The target, a vertebrate SH3 domain-binding glutamic acid-rich-like protein, has the sequence: MVVKVYFTSVTGSREIKSKQSELMRILDSKCIEYERVDISVDDSVRTEMREKCGNPKAIPPQIFSNDLYCGDYEEFSAAVENDILSQFLKLKD

The starting design, a minibinder of 64 residues, has the sequence: SSFEERLREILQKPRRLSVRLIIVIMMYRRAKDGGPEARRKILEKLQRLPPEARPIVIELINLQ

In silico complex, binder last:
Amino acid sequence: MVVKVYFTSVTGSREIKSKQSELMRILDSKCIEYERVDISVDDSVRTEMREKCGNPKAIPPQIFSNDLYCGDYEEFSAAVENDILSQFLKLKD
Amino acid sequence: SSFEERLREILQKPRRLSVRLIIVIMMYRRAKDGGPEARRKILEKLQRLPPEARPIVIELINLQ
Repeated sequence: MVVKVYFTSVTGSREIKSKQSELMRILDSKCIEYERVDISVDDSVRTEMREKCGNPKAIPPQIFSNDLYCGDYEEFSAAVENDILSQFLKLKD
Repeated sequence: SSFEERLREILQKPRRLSVRLIIVIMMYRRAKDGGPEARRKILEKLQRLPPEARPIVIELINLQ
């Protein structure tokens, strides 16, 4: 199982910066291992994120598990609030 | 209720779709009282779910 977070290290959006930071902070606090994929390194990485999300307007952060789309920050936050984060991330046991 | 029974059936499906579908539907129900803009944003998420989810989304929305 590999959790991947698509993010951007280069953005002028305070909203994107805040959402990425909060998502990673929560994963860290719950000791959930994840990889980061920076979409600012190449336009092809941004396109890959959007294609895998099925949303051509997708903006980071976007969360995947074993290359299956889990959701965006709002869905992640809802999963945390409803205590179903492990199901959302497809974690076993 | 028929809505809860249908949710239970959906949760038995492959996890990638059923869990995400449930979360977005729950967000939509909670946005009911949040005004038209909040609901519009959630509806956009529902419309972007995989095509196999669309009949299920329509069914669940109509059960409300």

The site on the target comprises helical residues (E74, E75, A78, A79, E81, N82, I84, Q87 and F88), a stretch of strand (Y69, C70 and G71) and loop residues (G54, N55, D72 and K90). All structures here are computed, and the effect of each mutation is judged from the predicted interface, not from experiment. Each candidate is built on, and compared with, the best design so far, called the parent.

## Candidate 1: I23P

I23P places proline in the binder's second helix. The starting design has no reliable placement on the target, so no contacts can be assigned to I23. The candidate underperforms the parent in silico and also lacks a dependable pose. Proline has no backbone amide hydrogen and may disrupt the helix.

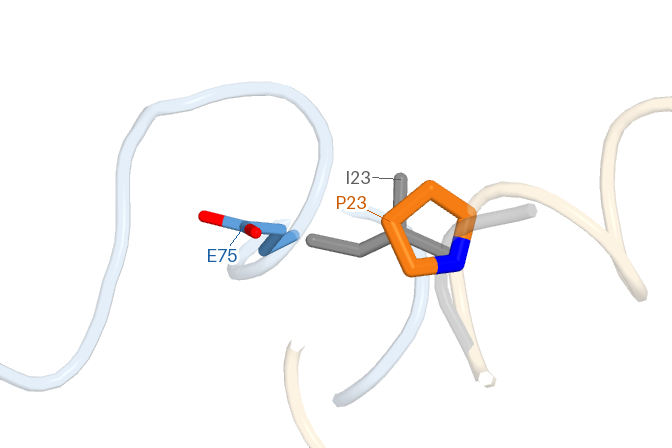
I23P near target E75, with the old binder laid onto the new pose, the old side chain in gray, the new in orange and target residues in blue. Here and below, any dashes link polar atoms that lie close in one sampled model; some don't hold up in repeat predictions, and the text doesn't count them.

## Candidate 2: R16G+I23A

R16G removes a loop side chain and I23A shortens one in the second helix, neither with known target partners. In silico, the pair underperforms the starting design. The pose remains uncertain, and the loss cannot be assigned to either mutation.

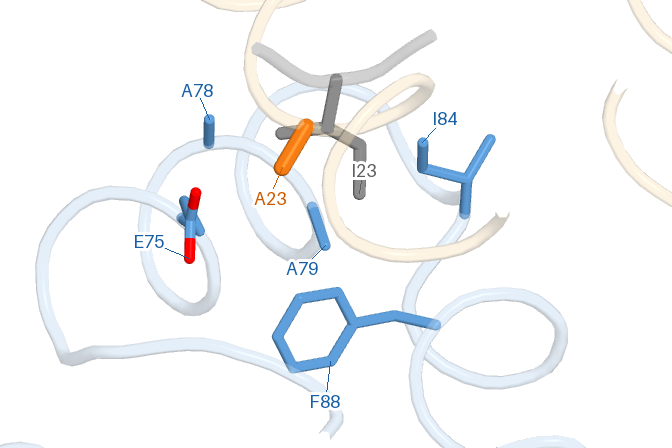
I23A with target E75, A78, A79, I84 and F88.

## Candidate 3: V24K

V24K exchanges a small hydrophobic residue of the second helix, its contacts undefined, for a long cationic one. This candidate underperforms in silico. No trustworthy arrangement of the complex emerges to explain why.

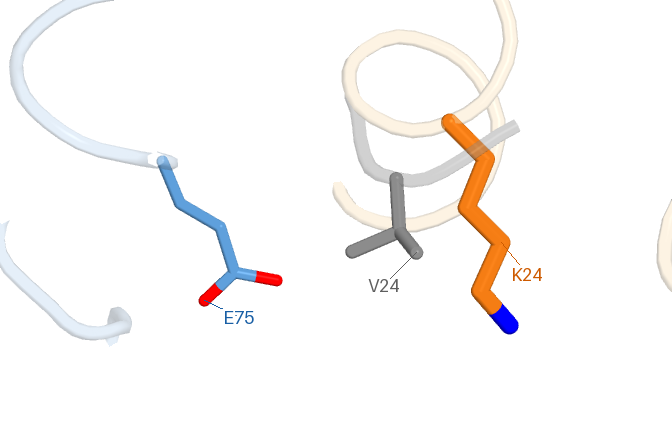
V24K beside target E75.

## Candidate 4: K45Y

In the third helix, K45Y puts an aromatic ring in place of a lysine whose partners are unknown. The result underperforms the parent in silico and is still not placed with confidence. Losing a positive charge may be unhelpful against an acidic site.

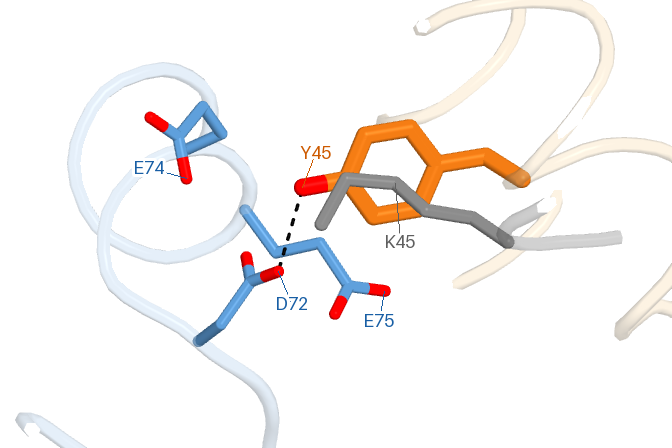
K45Y with target D72, E74 and E75.

## Candidate 5: R20Y+V24H

R20Y+V24H introduces rings one turn apart on the second helix, at positions with no established contacts. The double mutant underperforms in silico, leaving the starting design as the parent. Its pose is unresolved, and the two effects cannot be separated.

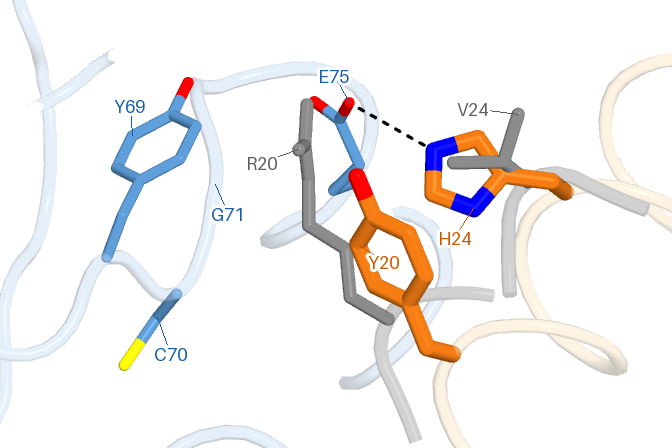
R20Y+V24H with target Y69, C70, G71 and E75.

## Candidate 6: V19P+G34E

V19P+G34E alters opposite ends of the second helix, where the old residues have no assignable partners. The candidate outperforms in silico and becomes the parent. A defined pose now appears, with P19 resting against target Q87 and E34 making no consistent contact. Proline is often tolerated at the beginning of a helix and may stiffen this one, although neither mutation is tested alone.

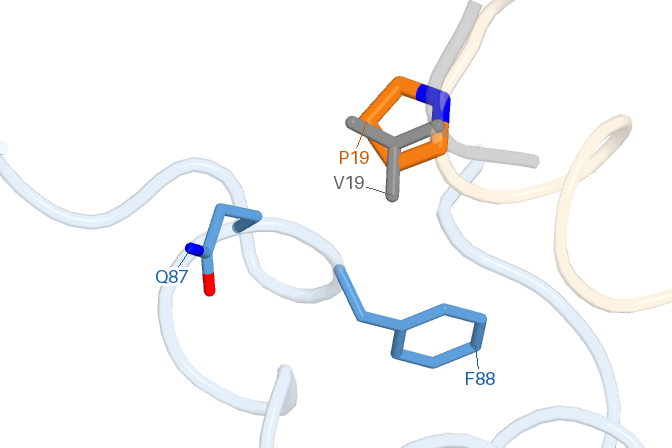
V19P with target Q87 and F88.

## Candidate 7: R20Q

R20Q replaces a second-helix arginine that lies against target Y69, C70 and E75 and forms a salt bridge with the last. The mutant underperforms in silico by a wide margin, and its pose becomes uncertain. Glutamine is shorter and neutral, so the likely cause is loss of the charge pair and some of the surrounding packing.

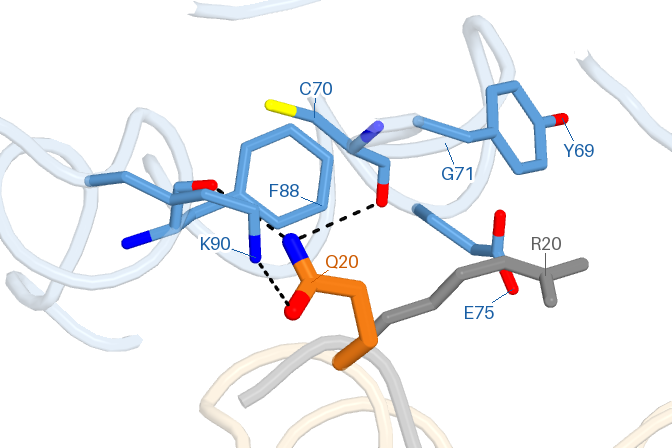
R20Q with target Y69, C70, G71, E75, F88 and K90.

## Candidate 8: R30K

Further along the second helix, R30K changes the residue that forms a salt bridge with target E81. In silico, the candidate is roughly level with the parent, which is retained. K30 only grazes target E81, suggesting that the precise geometry of this pairing matters little.

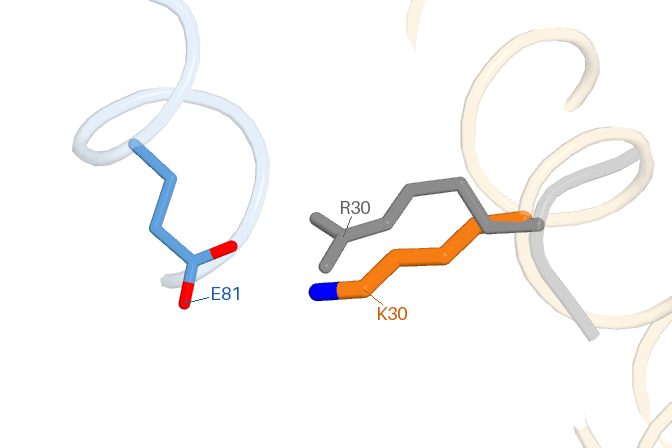
R30K beside target E81.

## Candidate 9: R20I

R20I substitutes a branched hydrocarbon for the arginine that contacts target Y69 and C70 and pairs with target E75. It greatly underperforms the parent in silico, with no reliable placement. Hydrophobic bulk apparently cannot stand in for the reach and charge of arginine.

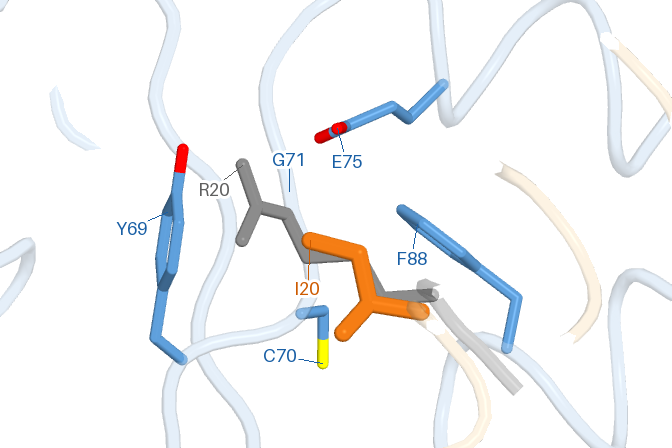
R20I with target Y69, C70, G71, E75 and F88.

## Candidate 10: L17N

L17N puts a polar residue in the loop before the second helix, where leucine has no persistent contact with the target. This mutation outperforms the parent in silico and is carried forward. N17 has no regular partner either, but neighboring binder R16 now lies against target L68. The benefit may be indirect, since asparagine can adopt loop conformations less accessible to leucine.

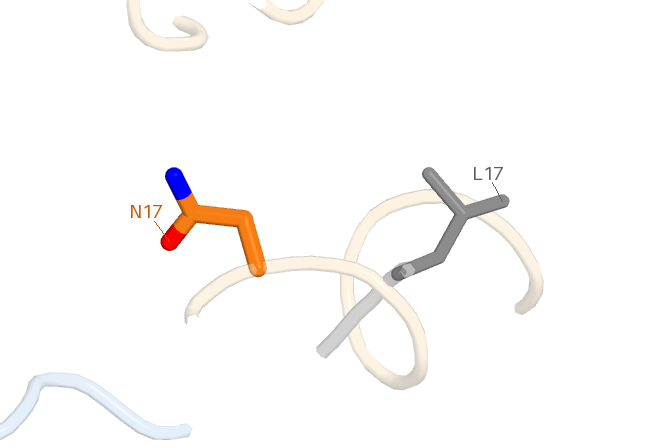
L17N, with the old binder laid onto the new pose and no target residue close enough to draw.

## Candidate 11: R20Q

R20Q is now made in the parent carrying N17, where R20 touches target Y69 and E75 and keeps its salt bridge to the latter. The candidate underperforms heavily in silico and loses its defined pose. The same result in two backgrounds strengthens the inference that this arginine anchors the modelled interface.

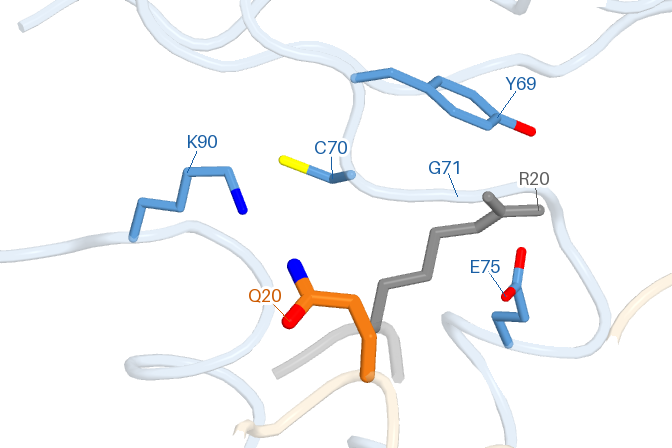
R20Q with target Y69, C70, G71, E75 and K90.

## Candidate 12: L11F+I23A

L11F enlarges a first-helix residue with no stable target contact, while I23A trims one that nestles among target E75, A78, A79 and I84. Together they underperform the parent in silico, and the binder can no longer be placed reliably. Alanine would plausibly leave this largely nonpolar patch underfilled, but F11 may also contribute.

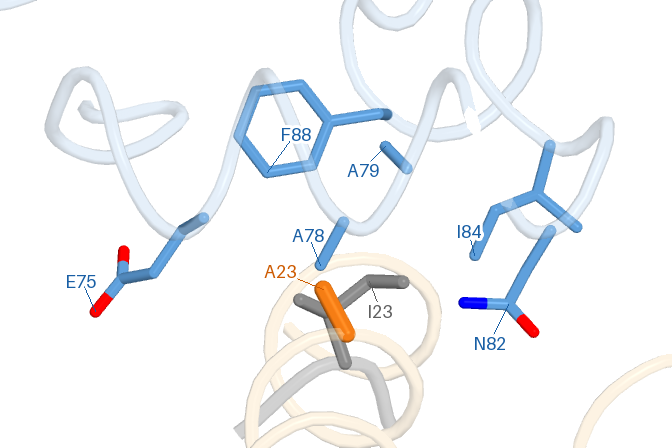
I23A with target E75, A78, A79, N82, I84 and F88.

## Candidate 13: R48Y

R48Y replaces a third-helix arginine that packs against and hydrogen bonds to target N55, while sitting near the like charge of target K57. The tyrosine variant underperforms in silico and has no well-defined pose. Any relief of repulsion seems to be outweighed by losing the interaction with target N55 or by a poor fit of the ring.

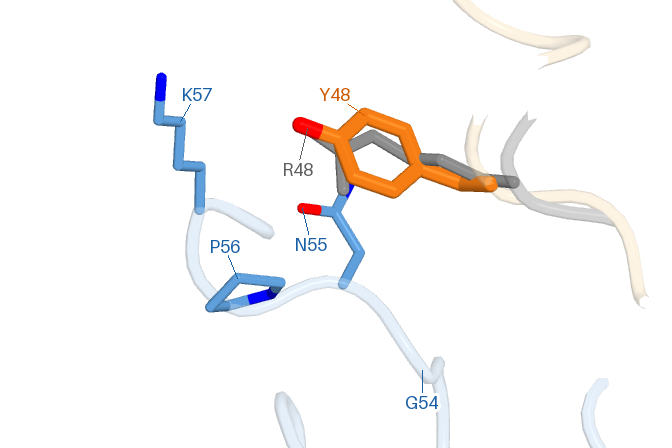
R48Y with target G54, N55, P56 and K57.

## Candidate 14: K45H

K45H alters a lysine that forms salt bridges with target D72, E74 and E75 and also leans on that last residue. In silico, the candidate underperforms by a large margin, and confidence in its placement is lost. Histidine, like the earlier tyrosine, is mostly uncharged at neutral pH, which suggests that this acidic cluster needs a cation.

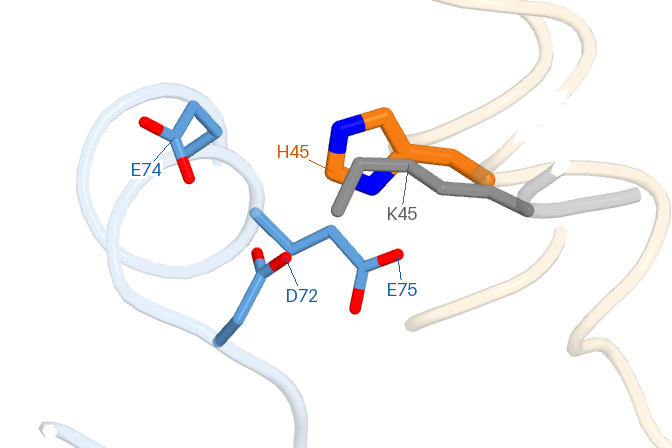
K45H with target D72, E74 and E75.

## Candidate 15: L7A

L7A shortens a first-helix leucine that does not consistently touch the target. The mutant outperforms the parent in silico and replaces it. A7 makes no regular contact either, so the contacts do not explain the gain.

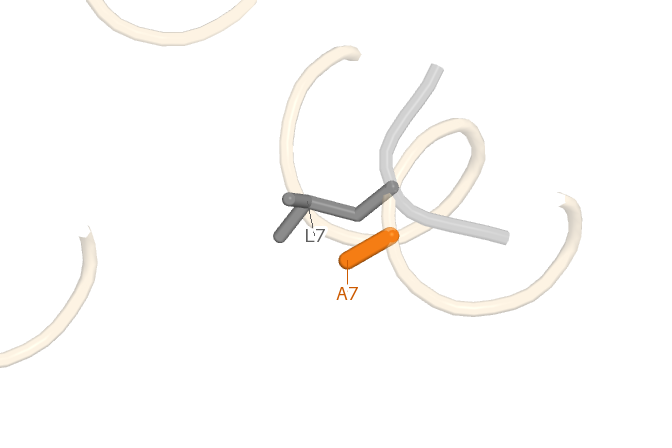
L7A, with no target residue near enough to be shown.

## Candidate 16: R16G+K45R

R16G+K45R changes both the loop and the third helix. In the parent, R16 rests on target L68 and has a backbone hydrogen bond to target K90, while K45 forms salt bridges with target D72 and E75 and packs against the latter. The combination outperforms in silico, and both mutations are kept.

G16 only brushes target K90, but binder N17 gains hydrogen bonds to that lysine and to the backbone of target Y69. R45 pairs with target D72, E74 and E75. Glycine may let the loop settle differently, and the broad guanidinium group of arginine may span the acidic cluster better. Neither can be credited alone.

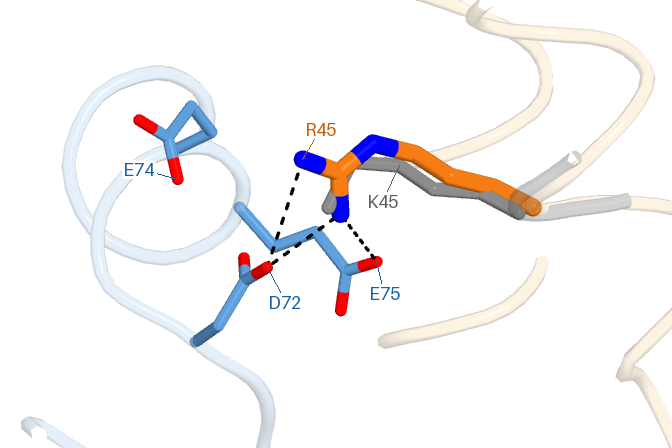
K45R with target D72, E74 and E75.

## Candidate 17: V24I

V24I adds a methylene group to a side chain lying against target E75. Outperforming in silico, this candidate becomes the parent. I24 touches the same glutamate and probably fills the space beside it more fully. A preference for an aliphatic residue would also fit the earlier results with lysine and, less directly, histidine.

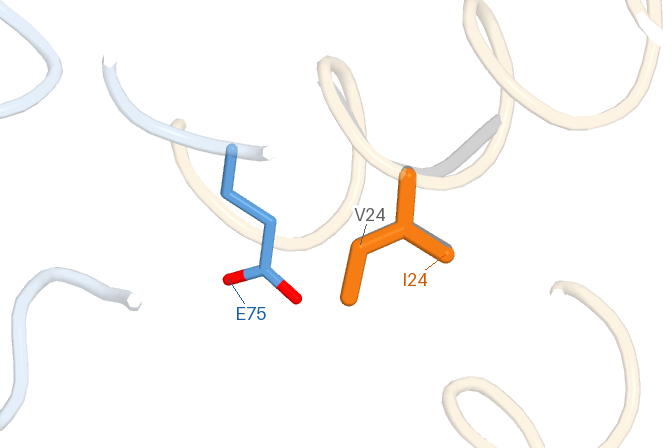
V24I beside target E75.

## Candidate 18: R30K+K32R

R30K+K32R swaps two basic residues in the second helix, where R30 pairs with target E81 and K32 has no lasting target contact. The candidate performs about as well as the parent in silico and is not adopted. K30 keeps the salt bridge and R32 finds no steady partner, consistent with either cation serving at these positions.

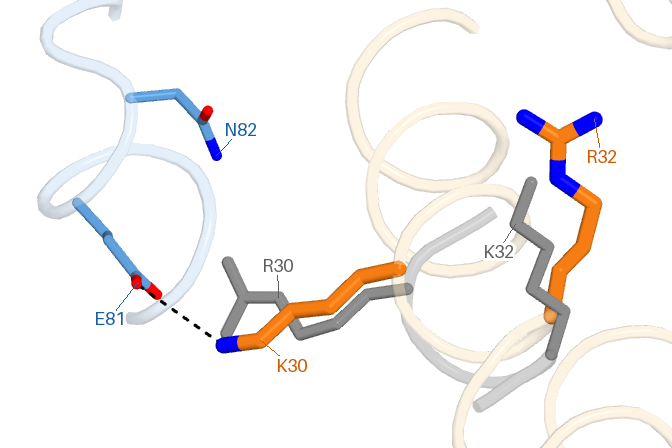
R30K+K32R with target E81 and N82.

## Candidate 19: L11F

L11F is made alone, in a parent whose L11 now packs against target I84. It markedly underperforms in silico and is discarded. F11 contacts target I84 and Q87, and binder M26 also reaches target I84, but binder N17 loses its hydrogen bonds to target Y69 and K90. The larger ring may shift the binder, adding packing at the expense of more valuable polar contacts.

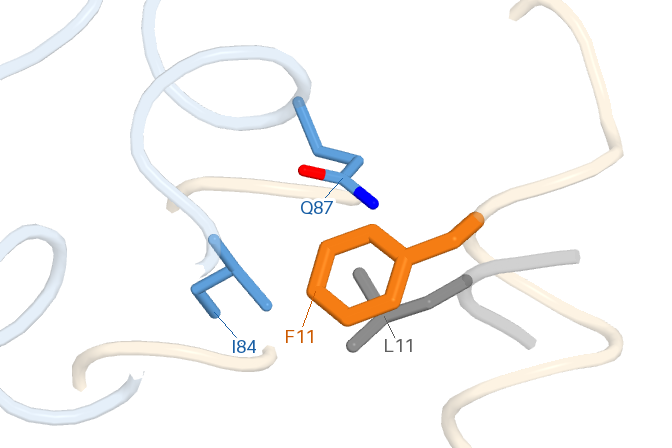
L11F with target I84 and Q87.

## The final design

The best design is candidate 17, which carries L7A+R16G+L17N+V19P+V24I+G34E+K45R. It far outperforms the starting design in silico, and its interface is predicted with confidence.

Its sequence is: SSFEERAREILQKPRGNSPRLIIIIMMYRRAKDEGPEARRKILERLQRLPPEARPIVIELINLQ

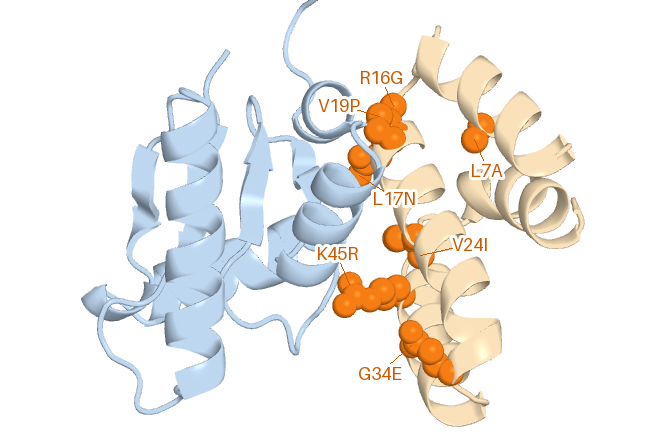
The final complex, with the target in pale blue, the binder in pale orange and side chains that differ from the start as orange spheres.

## What the target wants from a binder

The predictions favor long cationic side chains facing the acidic region around target E75. Binder R20 pairs with that glutamate while lying against target Y69, and R45 engages target D72, E74 and E75. Every candidate with a neutral replacement at either position underperforms. Arginine is also preferred to tyrosine at binder position 48, beside target N55, whereas position 30 accepts arginine or lysine opposite target E81.

Alongside these charges, the modelled interface relies on a nonpolar face of the second helix. Isoleucine suits position 23, over target A78, A79 and I84, and is preferred to valine at position 24. Binder P19 meets target Q87, M26 meets target N82, and M27 meets target E74, E75 and A78, although the proline is never tested alone and the methionines are never varied.

Outside that helix, the predictions favor leucine at binder position 11 against target I84, alanine over leucine at position 7, and a G16–N17 loop whose asparagine hydrogen bonds to target K90 and the backbone of target Y69. They disfavor removing the charge at binder position 20 or 45, proline and possibly alanine at 23, lysine at 24, and phenylalanine at 11, even where that ring adds contacts.